Tuning a minibinder against an Smr domain-containing protein

The target is an Smr domain-containing protein from Acidobacteriota bacterium.

Target sequence: MKRDPGTTVKACIVCGNDIEDTEWQCPFCKSPQPSQATKGSFASPRKEQIRTVNLKEGLPVVEDALSSMRREISDARACRVKVLKLVHGYGSTGTGGKIKQAVQVELASMHLQGQIRMYVVGDDYAVSVAGQELRARYPELLRSRRQDFENRGITFVEL

Starting binder sequence: MTERARYVLGRIARLARDNGLSQYLQNVLDALASMPDRSDDEIEDFLFDALFPVIDYVIERNQ

Structure prediction before any mutation:
């Protein structure tokens, strides 16, 4: 990957992989990216059952991404959110693959302890029974199927 | 071919094999072989678009 000295990076808002901050389209998932110069302020619906959390925002080290995940799960529960879409990346550059692995290990532990109802990784989301059942419970998830299906950079958590 | 294209093709092949869609897979491979001058982006878009019908088929079979 070519990179200029002093070039800054950002996390793709859809898959979480590290991309140059000037990218308008993610080279990994092809999703359009907001411009820093024209950062939109459009409000999403406030009463949604599904919330997206980008654990790669600010390009954290793994420990900080996990702390953010715990905080966001607690906040989502307090706000009666039903499903979290966690964006964590998967690529070999940066910390995306390490965050993904750590997130999945911790979610497995949380699930065994009964702290979450279930989780499904993006790798399995489209065709797995768990993914299909999640979409049956929350049909709103189908609005973003093009971004979510076969997206190795996300994990869904049902609270 | 890019890593993304390789991943998507592997997914198409696996899902097609597991669901009796060998002719669909062969059609995808034949179409891909006819694209020697296409850019990486065009190949990726083709493969990603070819993946969704397989996903939809598998989902519908499980209904």
């Amino acid at each position: 990957m070519k990179r200029d000295p002093g070039t800054t990076v950002k996390a793709c808002i859809v898959c979480g992989n590290d991309i140059e901050d000037t990218e308008w389209q993610c080279p990994f998932c092809k999703s359009p990216q907001p411009s820093q110069a024209t950062k939109g302020s459009f409000a999403s619906p406030r009463k949604e059952q599904i919330r997206t959390v980008n654990l790669k925002e600010g390009l954290p080290v793994v420990e900080d991404a996990l702390s953010s995940m715990r905080r966001e799960i607690s906040d989502a529960r307090a706000c009666r959110v039903k499903v979290l879409k966690l964006v964590h990346g998967y690529g070999s550059t940066g910390t995306g693959g390490k965050i993904k692995q750590a997130v999945q290990v911790e979610l497995a532990s949380m699930h065994l302890q009964g702290q979450i109802r279930m989780y499904v990784v993006g790798d399995d989301y489209a065709v797995s029974v768990a993914g299909q059942e999640l979409r049956a419970r929350y049909p709103e998830l189908l609005r973003s199927r093009r971004q979510d299906f076969e997206n190795r950079g996300i994990t869904f958590v049902e609270l | 071919m890019t890593e993304r294209a390789r991943y998507v093709l592997g997914r198409i092949a696996r899902l097609a094999r597991d669901n009796g869609l060998s002719q669909y897979l062969q059609n995808v491979l034949d179409a891909l072989a006819s694209m020697p001058d296409r850019s990486d982006d065009e190949i990726e878009d083709f493969l990603f678009d070819a993946l969704f019908p397989v996903i939809d088929y598998v989902i519908e079979r499980n209904q």

All structures here, and all judgments of whether a change helps or harms binding, are computed rather than measured.

The first trial is Leu15Ile/Asn62Asp. Once these substitutions are made, the predicted interaction with the target is badly undermined. In the starting binder, Leu15 on helix 1 rests against the target's Val127, while Asn62 on helix 3 grazes Val127 and Gln132. The variant has no reliable modelled pose, so its contacts cannot be read. Either the altered branching at position 15 or the new charge at position 62 could be responsible.

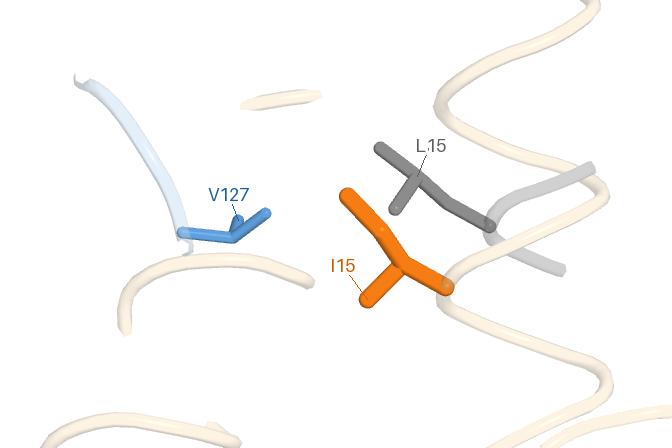
Leu15Ile beside the target's Val127, with the old side chain in gray, the new one in orange and target residues in blue. These views use one predicted model apiece and draw its polar contacts as dashes; only those that persist from model to model count as bonds in the text.

Consider Arg38Glu. Relative to the parent sequence, which is the best design so far, predicted affinity is sharply lowered, and the complex cannot be modelled with confidence. Arg38 lies in a binder loop and has no lasting contact with the target, so contacts do not explain the loss. Reversing its charge might disturb the binder's fold or overall electrostatics.

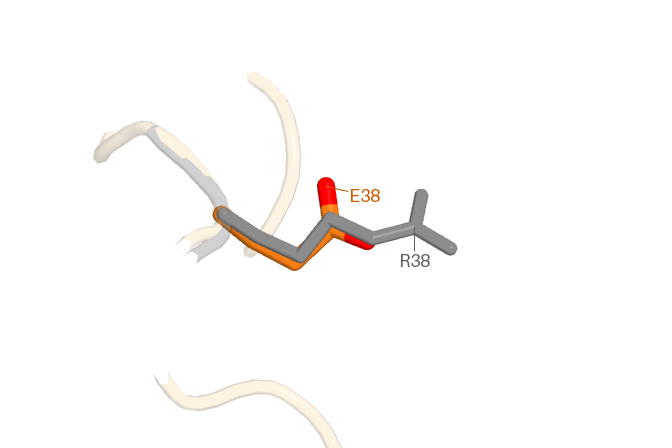
Arg38Glu, with the variant laid onto the earlier design's pose and no target residue near enough to draw.

Val8Arg/Ser22Glu/Asp37Gly is expected to strengthen the complex. None of the original residues touches the target consistently. Arg8 on helix 1 now brushes the target's Phe28, while Glu22 on helix 2 and Gly37 in a loop stay out of contact. The binder's Tyr7 even loses its hydrogen bond to the target's Glu150. These contacts hardly account for the gain, and no single substitution can be credited. All three are carried forward in the new parent sequence.

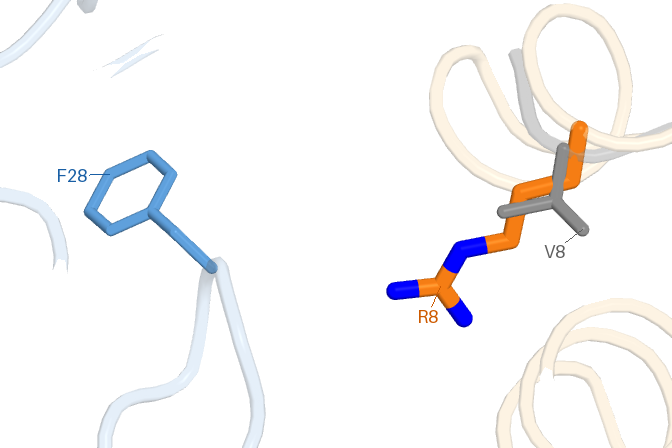
Val8Arg beside the target's Phe28.

Owing to Arg4Thr/Phe52Leu, the modelled complex weakens greatly. Arg4 on helix 1 lies against the target's Phe28 and hydrogen-bonds to the backbone of Pro27 and Phe28, whereas threonine bonds to the target's Tyr90. On helix 3, Phe52 spans the target's Arg145, Arg146 and Phe149, but the smaller leucine misses Arg145. The binder's Arg8 finds new partners, while its Leu15, Phe48 and Leu51 lose their packing, suggesting that the whole binder sits differently.

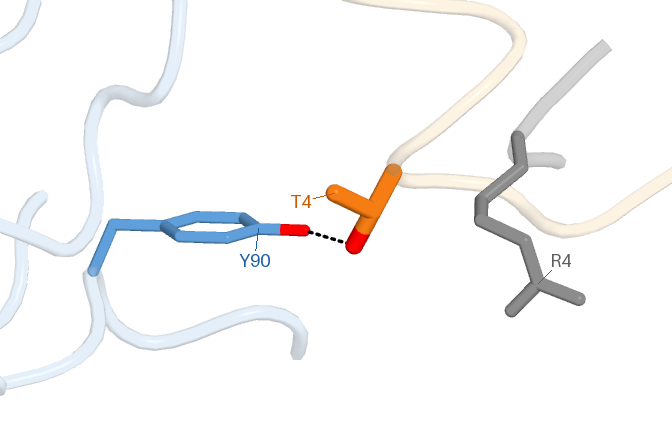
Arg4Thr and the target's Tyr90, with the old binder laid onto the new pose.

With Arg11Lys/Ala13Leu/Leu25Asp in place, the predicted interaction is severely undermined. Lysine on helix 1 keeps Arg11's salt bridge to the target's Glu150, packs against that residue and hydrogen-bonds to the target's Asp123 backbone, so the interface shows no obvious cause. Binder positions 13 and 25 have no persistent target contact before or after. One possibility is that replacing a hydrophobic leucine with aspartate destabilizes helix 2.

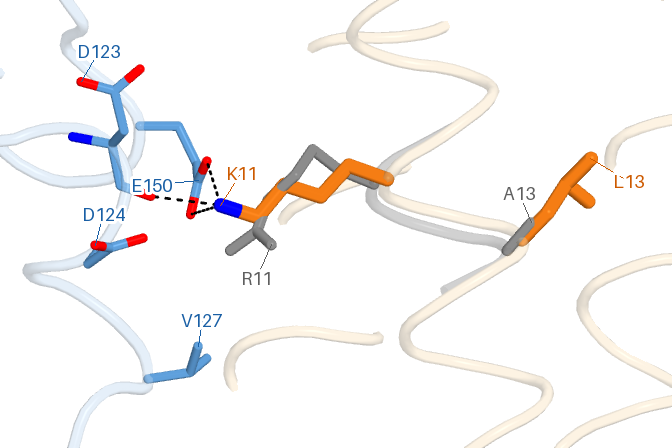
Arg11Lys and Ala13Leu, with the target's Asp123, Asp124, Val127 and Glu150.

Take Asp56Val. Compared with the parent sequence, computed affinity falls steeply. Asp56 on helix 3 forms a salt bridge with the target's Arg145, which valine cannot do, and the variant yields no trustworthy pose. Since this substitution stands alone, it is good evidence that the position matters, probably through its negative charge.

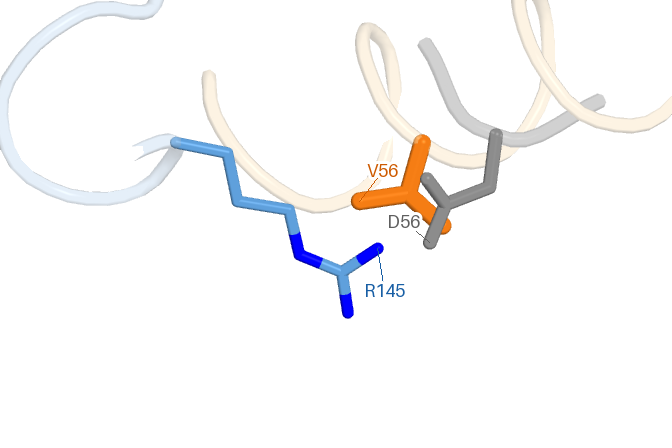
Asp56Val beside the target's Arg145.

Asp49Tyr/Phe52Leu is expected to weaken the complex considerably. In the parent sequence, Asp49 on helix 3 pairs with the target's Arg146, and Phe52 lies against that same arginine and its neighbors. The variant's placement is uncertain. Removing both a complementary charge and a broad ring plausibly loosens the hold on this basic patch, though their shares cannot be separated.

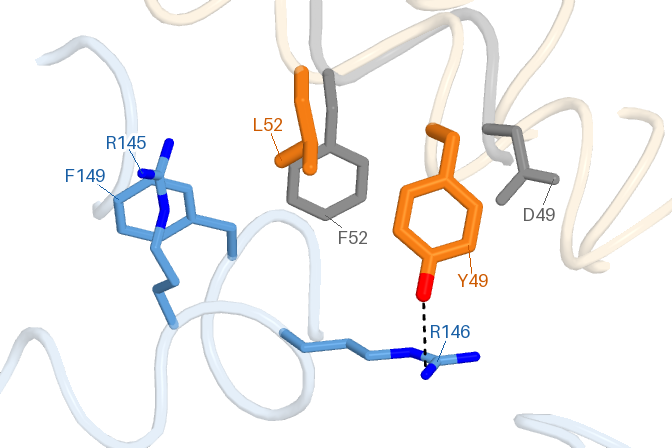
Phe52Leu and Asp49Tyr, with the target's Arg145, Arg146 and Phe149.

As a result of Leu15Tyr/Asn27Asp, the modelled complex strengthens. Tyr15 keeps leucine's contact with the target's Val127 and also reaches Glu150, packing against it and forming a hydrogen bond. A ring tipped with a hydroxyl suits a spot where hydrophobic and acidic residues meet. The binder's Ile55 slips off Val127, and position 27 on helix 2 stays clear of the target. Tyrosine is the likelier source of the gain, although it is not tested alone. Both substitutions join the parent sequence.

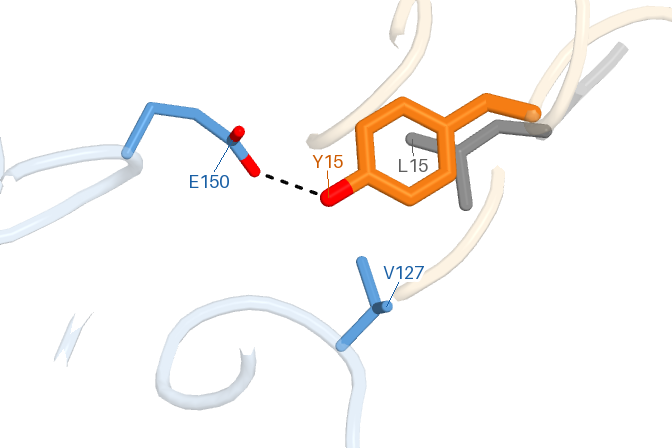
Leu15Tyr with the target's Val127 and Glu150.

Once Arg4Leu/Ile55Asn is introduced, the predicted interaction suffers heavily. In the parent sequence, Arg4 touches the target's Phe28, and Ile55 on helix 3 nestles against Ala126, Phe149 and Glu150. No dependable pose emerges for the variant. Asparagine brings a polar amide to a largely hydrophobic patch, and leucine lacks arginine's reach and charge, so either could contribute.

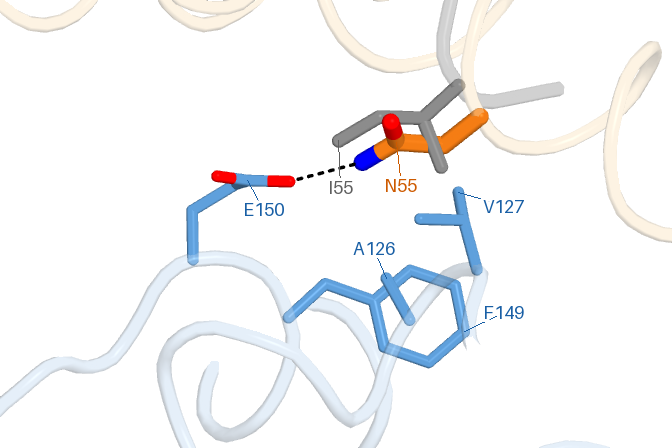
Ile55Asn with the target's Ala126, Val127, Phe149 and Glu150.

Consider Tyr7Trp/Phe52Leu/Asp56Glu. Predicted affinity is lower than that of the parent sequence. On helix 1, Trp7 keeps tyrosine's packing against the target's Arg152 and extends it to Glu150, while Glu56 preserves the salt bridge to Arg145. Leu52, however, only skims Arg146, where phenylalanine rests on both Arg146 and Phe149. That shrunken contact is the most visible suspect, and it fits the other variants carrying Leu52.

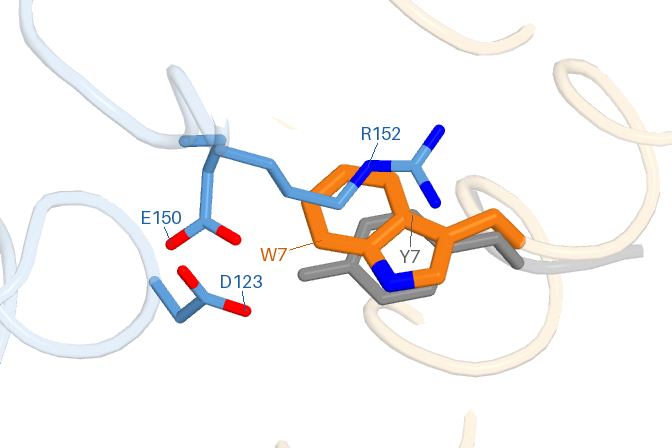
Tyr7Trp with the target's Asp123, Glu150 and Arg152.

Asp45Tyr/Asp56Thr is expected to weaken the complex markedly. Both sites are on helix 3. Tyr45 leans on the target's Lys30 where aspartate formed a salt bridge, and Thr56 lets go of Arg145. The binder's Phe48 and Asp49 also lose the target's Arg146, and contact with Ala126 passes from Ile55 to Ile59. The acidic residues appear to help hold this helix in position along the target's basic side chains.

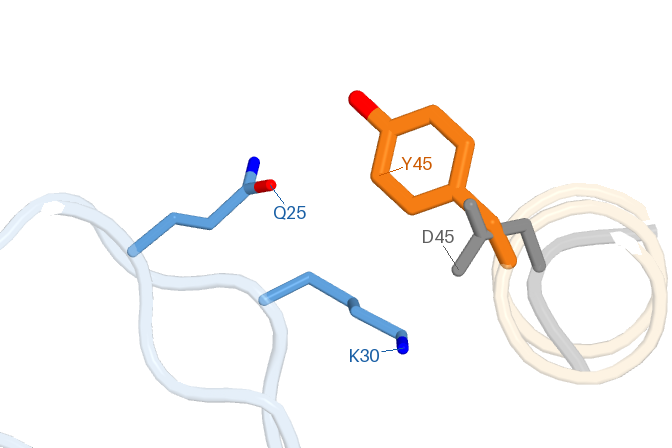
Asp45Tyr with the target's Gln25 and Lys30.

Owing to Arg4His/Asp45Ile/Ile55Ala, the computed complex becomes far weaker, with no credible pose. The substitutions alter the residue touching the target's Phe28, remove an acidic partner for Lys30 and shorten the side chain facing Ala126, Phe149 and Glu150. This trial cannot show which matters most.

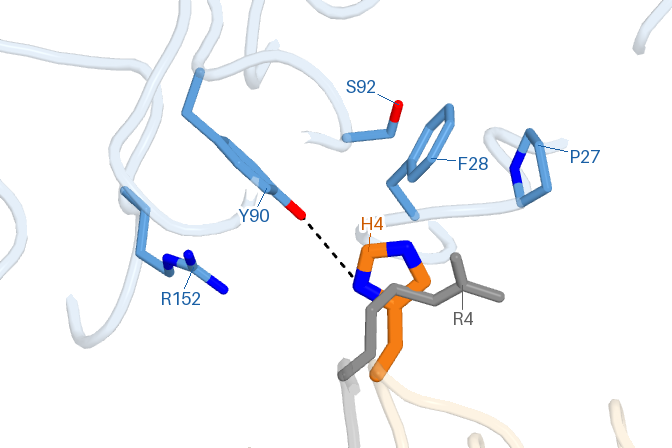
Arg4His with the target's Pro27, Phe28, Tyr90, Ser92 and Arg152.

When Ile55Ala is made alone, the predicted interaction is greatly undermined. Isoleucine's contacts with the target's Ala126, Phe149 and Glu150 give way to a faint touch on Val127. The binder's Ile59 picks up Ala126, evidently without compensating. Taken with the asparagine variant, this suggests that position 55 needs both bulk and hydrophobicity.

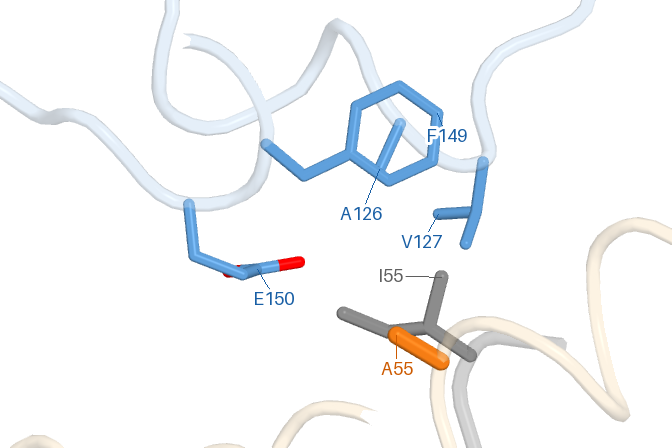
Ile55Ala with the target's Ala126, Val127, Phe149 and Glu150.

Now take Val58Ile. Relative to the parent sequence, predicted affinity is raised. Both side chains sit on helix 3 against the target's Val127, but isoleucine is one carbon larger and probably fills the space more snugly. The binder's Ile55 also regains Val127. This comes despite Arg8 losing a hydrogen bond to the target's Phe28 backbone and Arg4 moving near the similarly charged Lys30. Ile58 is kept in the parent sequence.

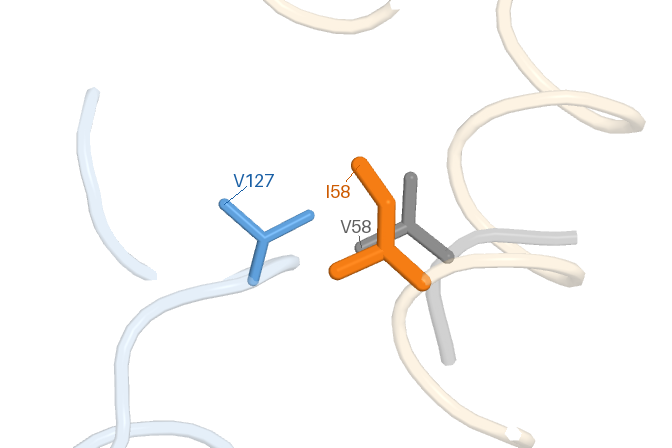
Val58Ile beside the target's Val127.

Arg4Thr on its own is expected to weaken the complex substantially. Threonine retains arginine's packing and backbone hydrogen bond with the target's Phe28, loses the bond to Pro27, and adds contacts with Cys29 and Tyr90. The binder's Thr2 and Arg8 gain hydrogen bonds too, but Phe48, Leu51 and Ile55 lose contact with the target's Arg146, Glu150 and Ala126, respectively. The long arginine may let helix 1 reach the target's loop while helix 3 stays seated. Extra hydrogen bonds do not guarantee a better design.

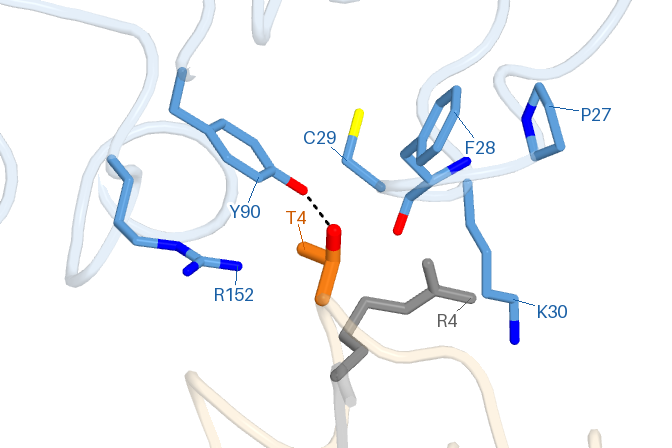
Arg4Thr with the target's Pro27, Phe28, Cys29, Lys30, Tyr90 and Arg152.

Following Arg4Phe/Tyr7Gln/Ile59Val, the modelled complex weakens sharply. Phe4 lies along the target's Phe28, Cys29 and Lys30 but lacks arginine's backbone hydrogen bonds. Gln7 gives up tyrosine's contact with Arg152, and position 59 on helix 3 trades Phe149 for Gln132. The binder's Glu3 also loses its salt bridge to the target's Arg152, which now sits near the binder's positively charged Arg11. Helix 1 seems less well anchored, though no one substitution can be blamed.

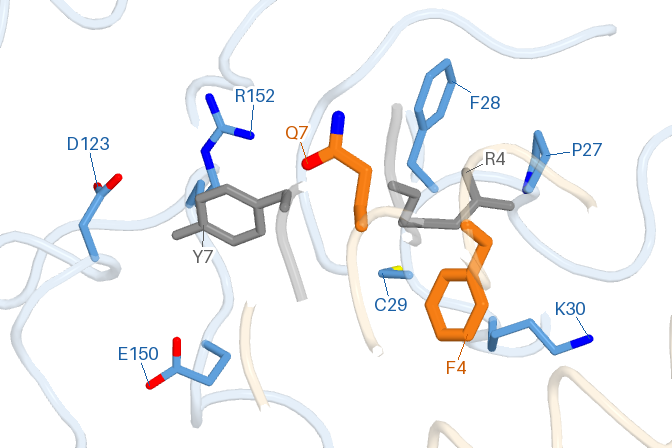
Arg4Phe and Tyr7Gln, with the target's Pro27, Phe28, Cys29, Lys30, Asp123, Glu150 and Arg152.

Once Glu3Gln/Asp41Thr/Phe52Tyr is made, the predicted interaction is strongly undermined. Gln3 on helix 1 loses glutamate's salt bridge to the target's Arg152, and Thr41 on helix 3 merely grazes Lys30, with which aspartate paired. Tyr52 keeps phenylalanine's contacts and adds a hydrogen bond to the target's Arg146 backbone. The lost charge pairs are the more plausible cause, leaving tyrosine's own effect unresolved.

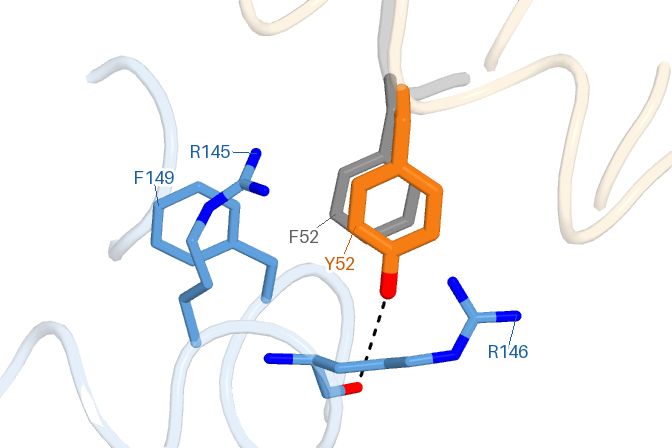
Phe52Tyr with the target's Arg145, Arg146 and Phe149.

The best design overall carries Val8Arg/Leu15Tyr/Ser22Glu/Asn27Asp/Asp37Gly/Val58Ile. It is predicted to bind far better than the starting binder, and its interface is modelled with confidence.

Final binder sequence: MTERARYRLGRIARYARDNGLEQYLQDVLDALASMPGRSDDEIEDFLFDALFPVIDYIIERNQ

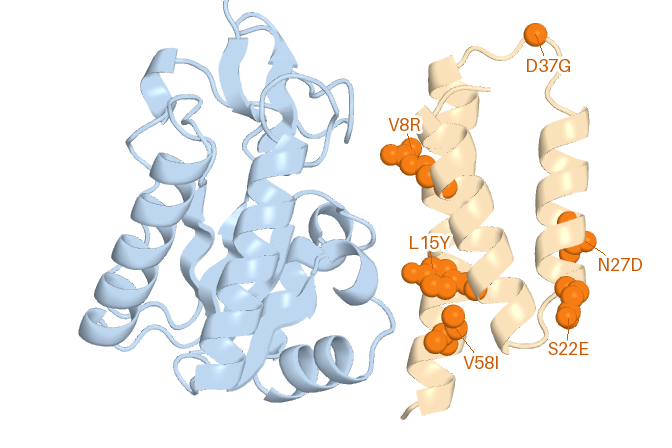
The whole final complex, with the target in pale blue, the binder in pale orange and side chains that differ from the start as orange spheres.

For this target, the predictions favor a hydrophobic patch supported by complementary charges. On binder helix 3, they favor an aromatic ring at position 52 against the target's Arg145, Arg146 and Phe149, and isoleucines at 55 and 58 covering the area around Ala126, Val127 and Phe149, with Phe48, Leu51 and Ile59 alongside. Acidic binder residues meet the target's basic ones: Asp56 with Arg145, Asp49 with Arg146, Asp41 and Glu44 with Lys30, and Glu3 with Arg152. On helix 1, the favored arrangement has Arg4 reaching the target's Pro27 and Phe28 backbone, Tyr7 against Arg152, Arg11 paired with Glu150, and Tyr15 spanning Val127 and Glu150.

The evidence is clearest at binder positions 4, 55, 56 and 58, where single substitutions isolate the effect. The predictions argue against shortening Arg4 or Ile55 and against neutralizing Asp56 and, less directly, against leucine at 52 or removing the other acidic partners. They also favor leaving the binder's Arg38 in place, since even a residue away from the interface can be costly to change.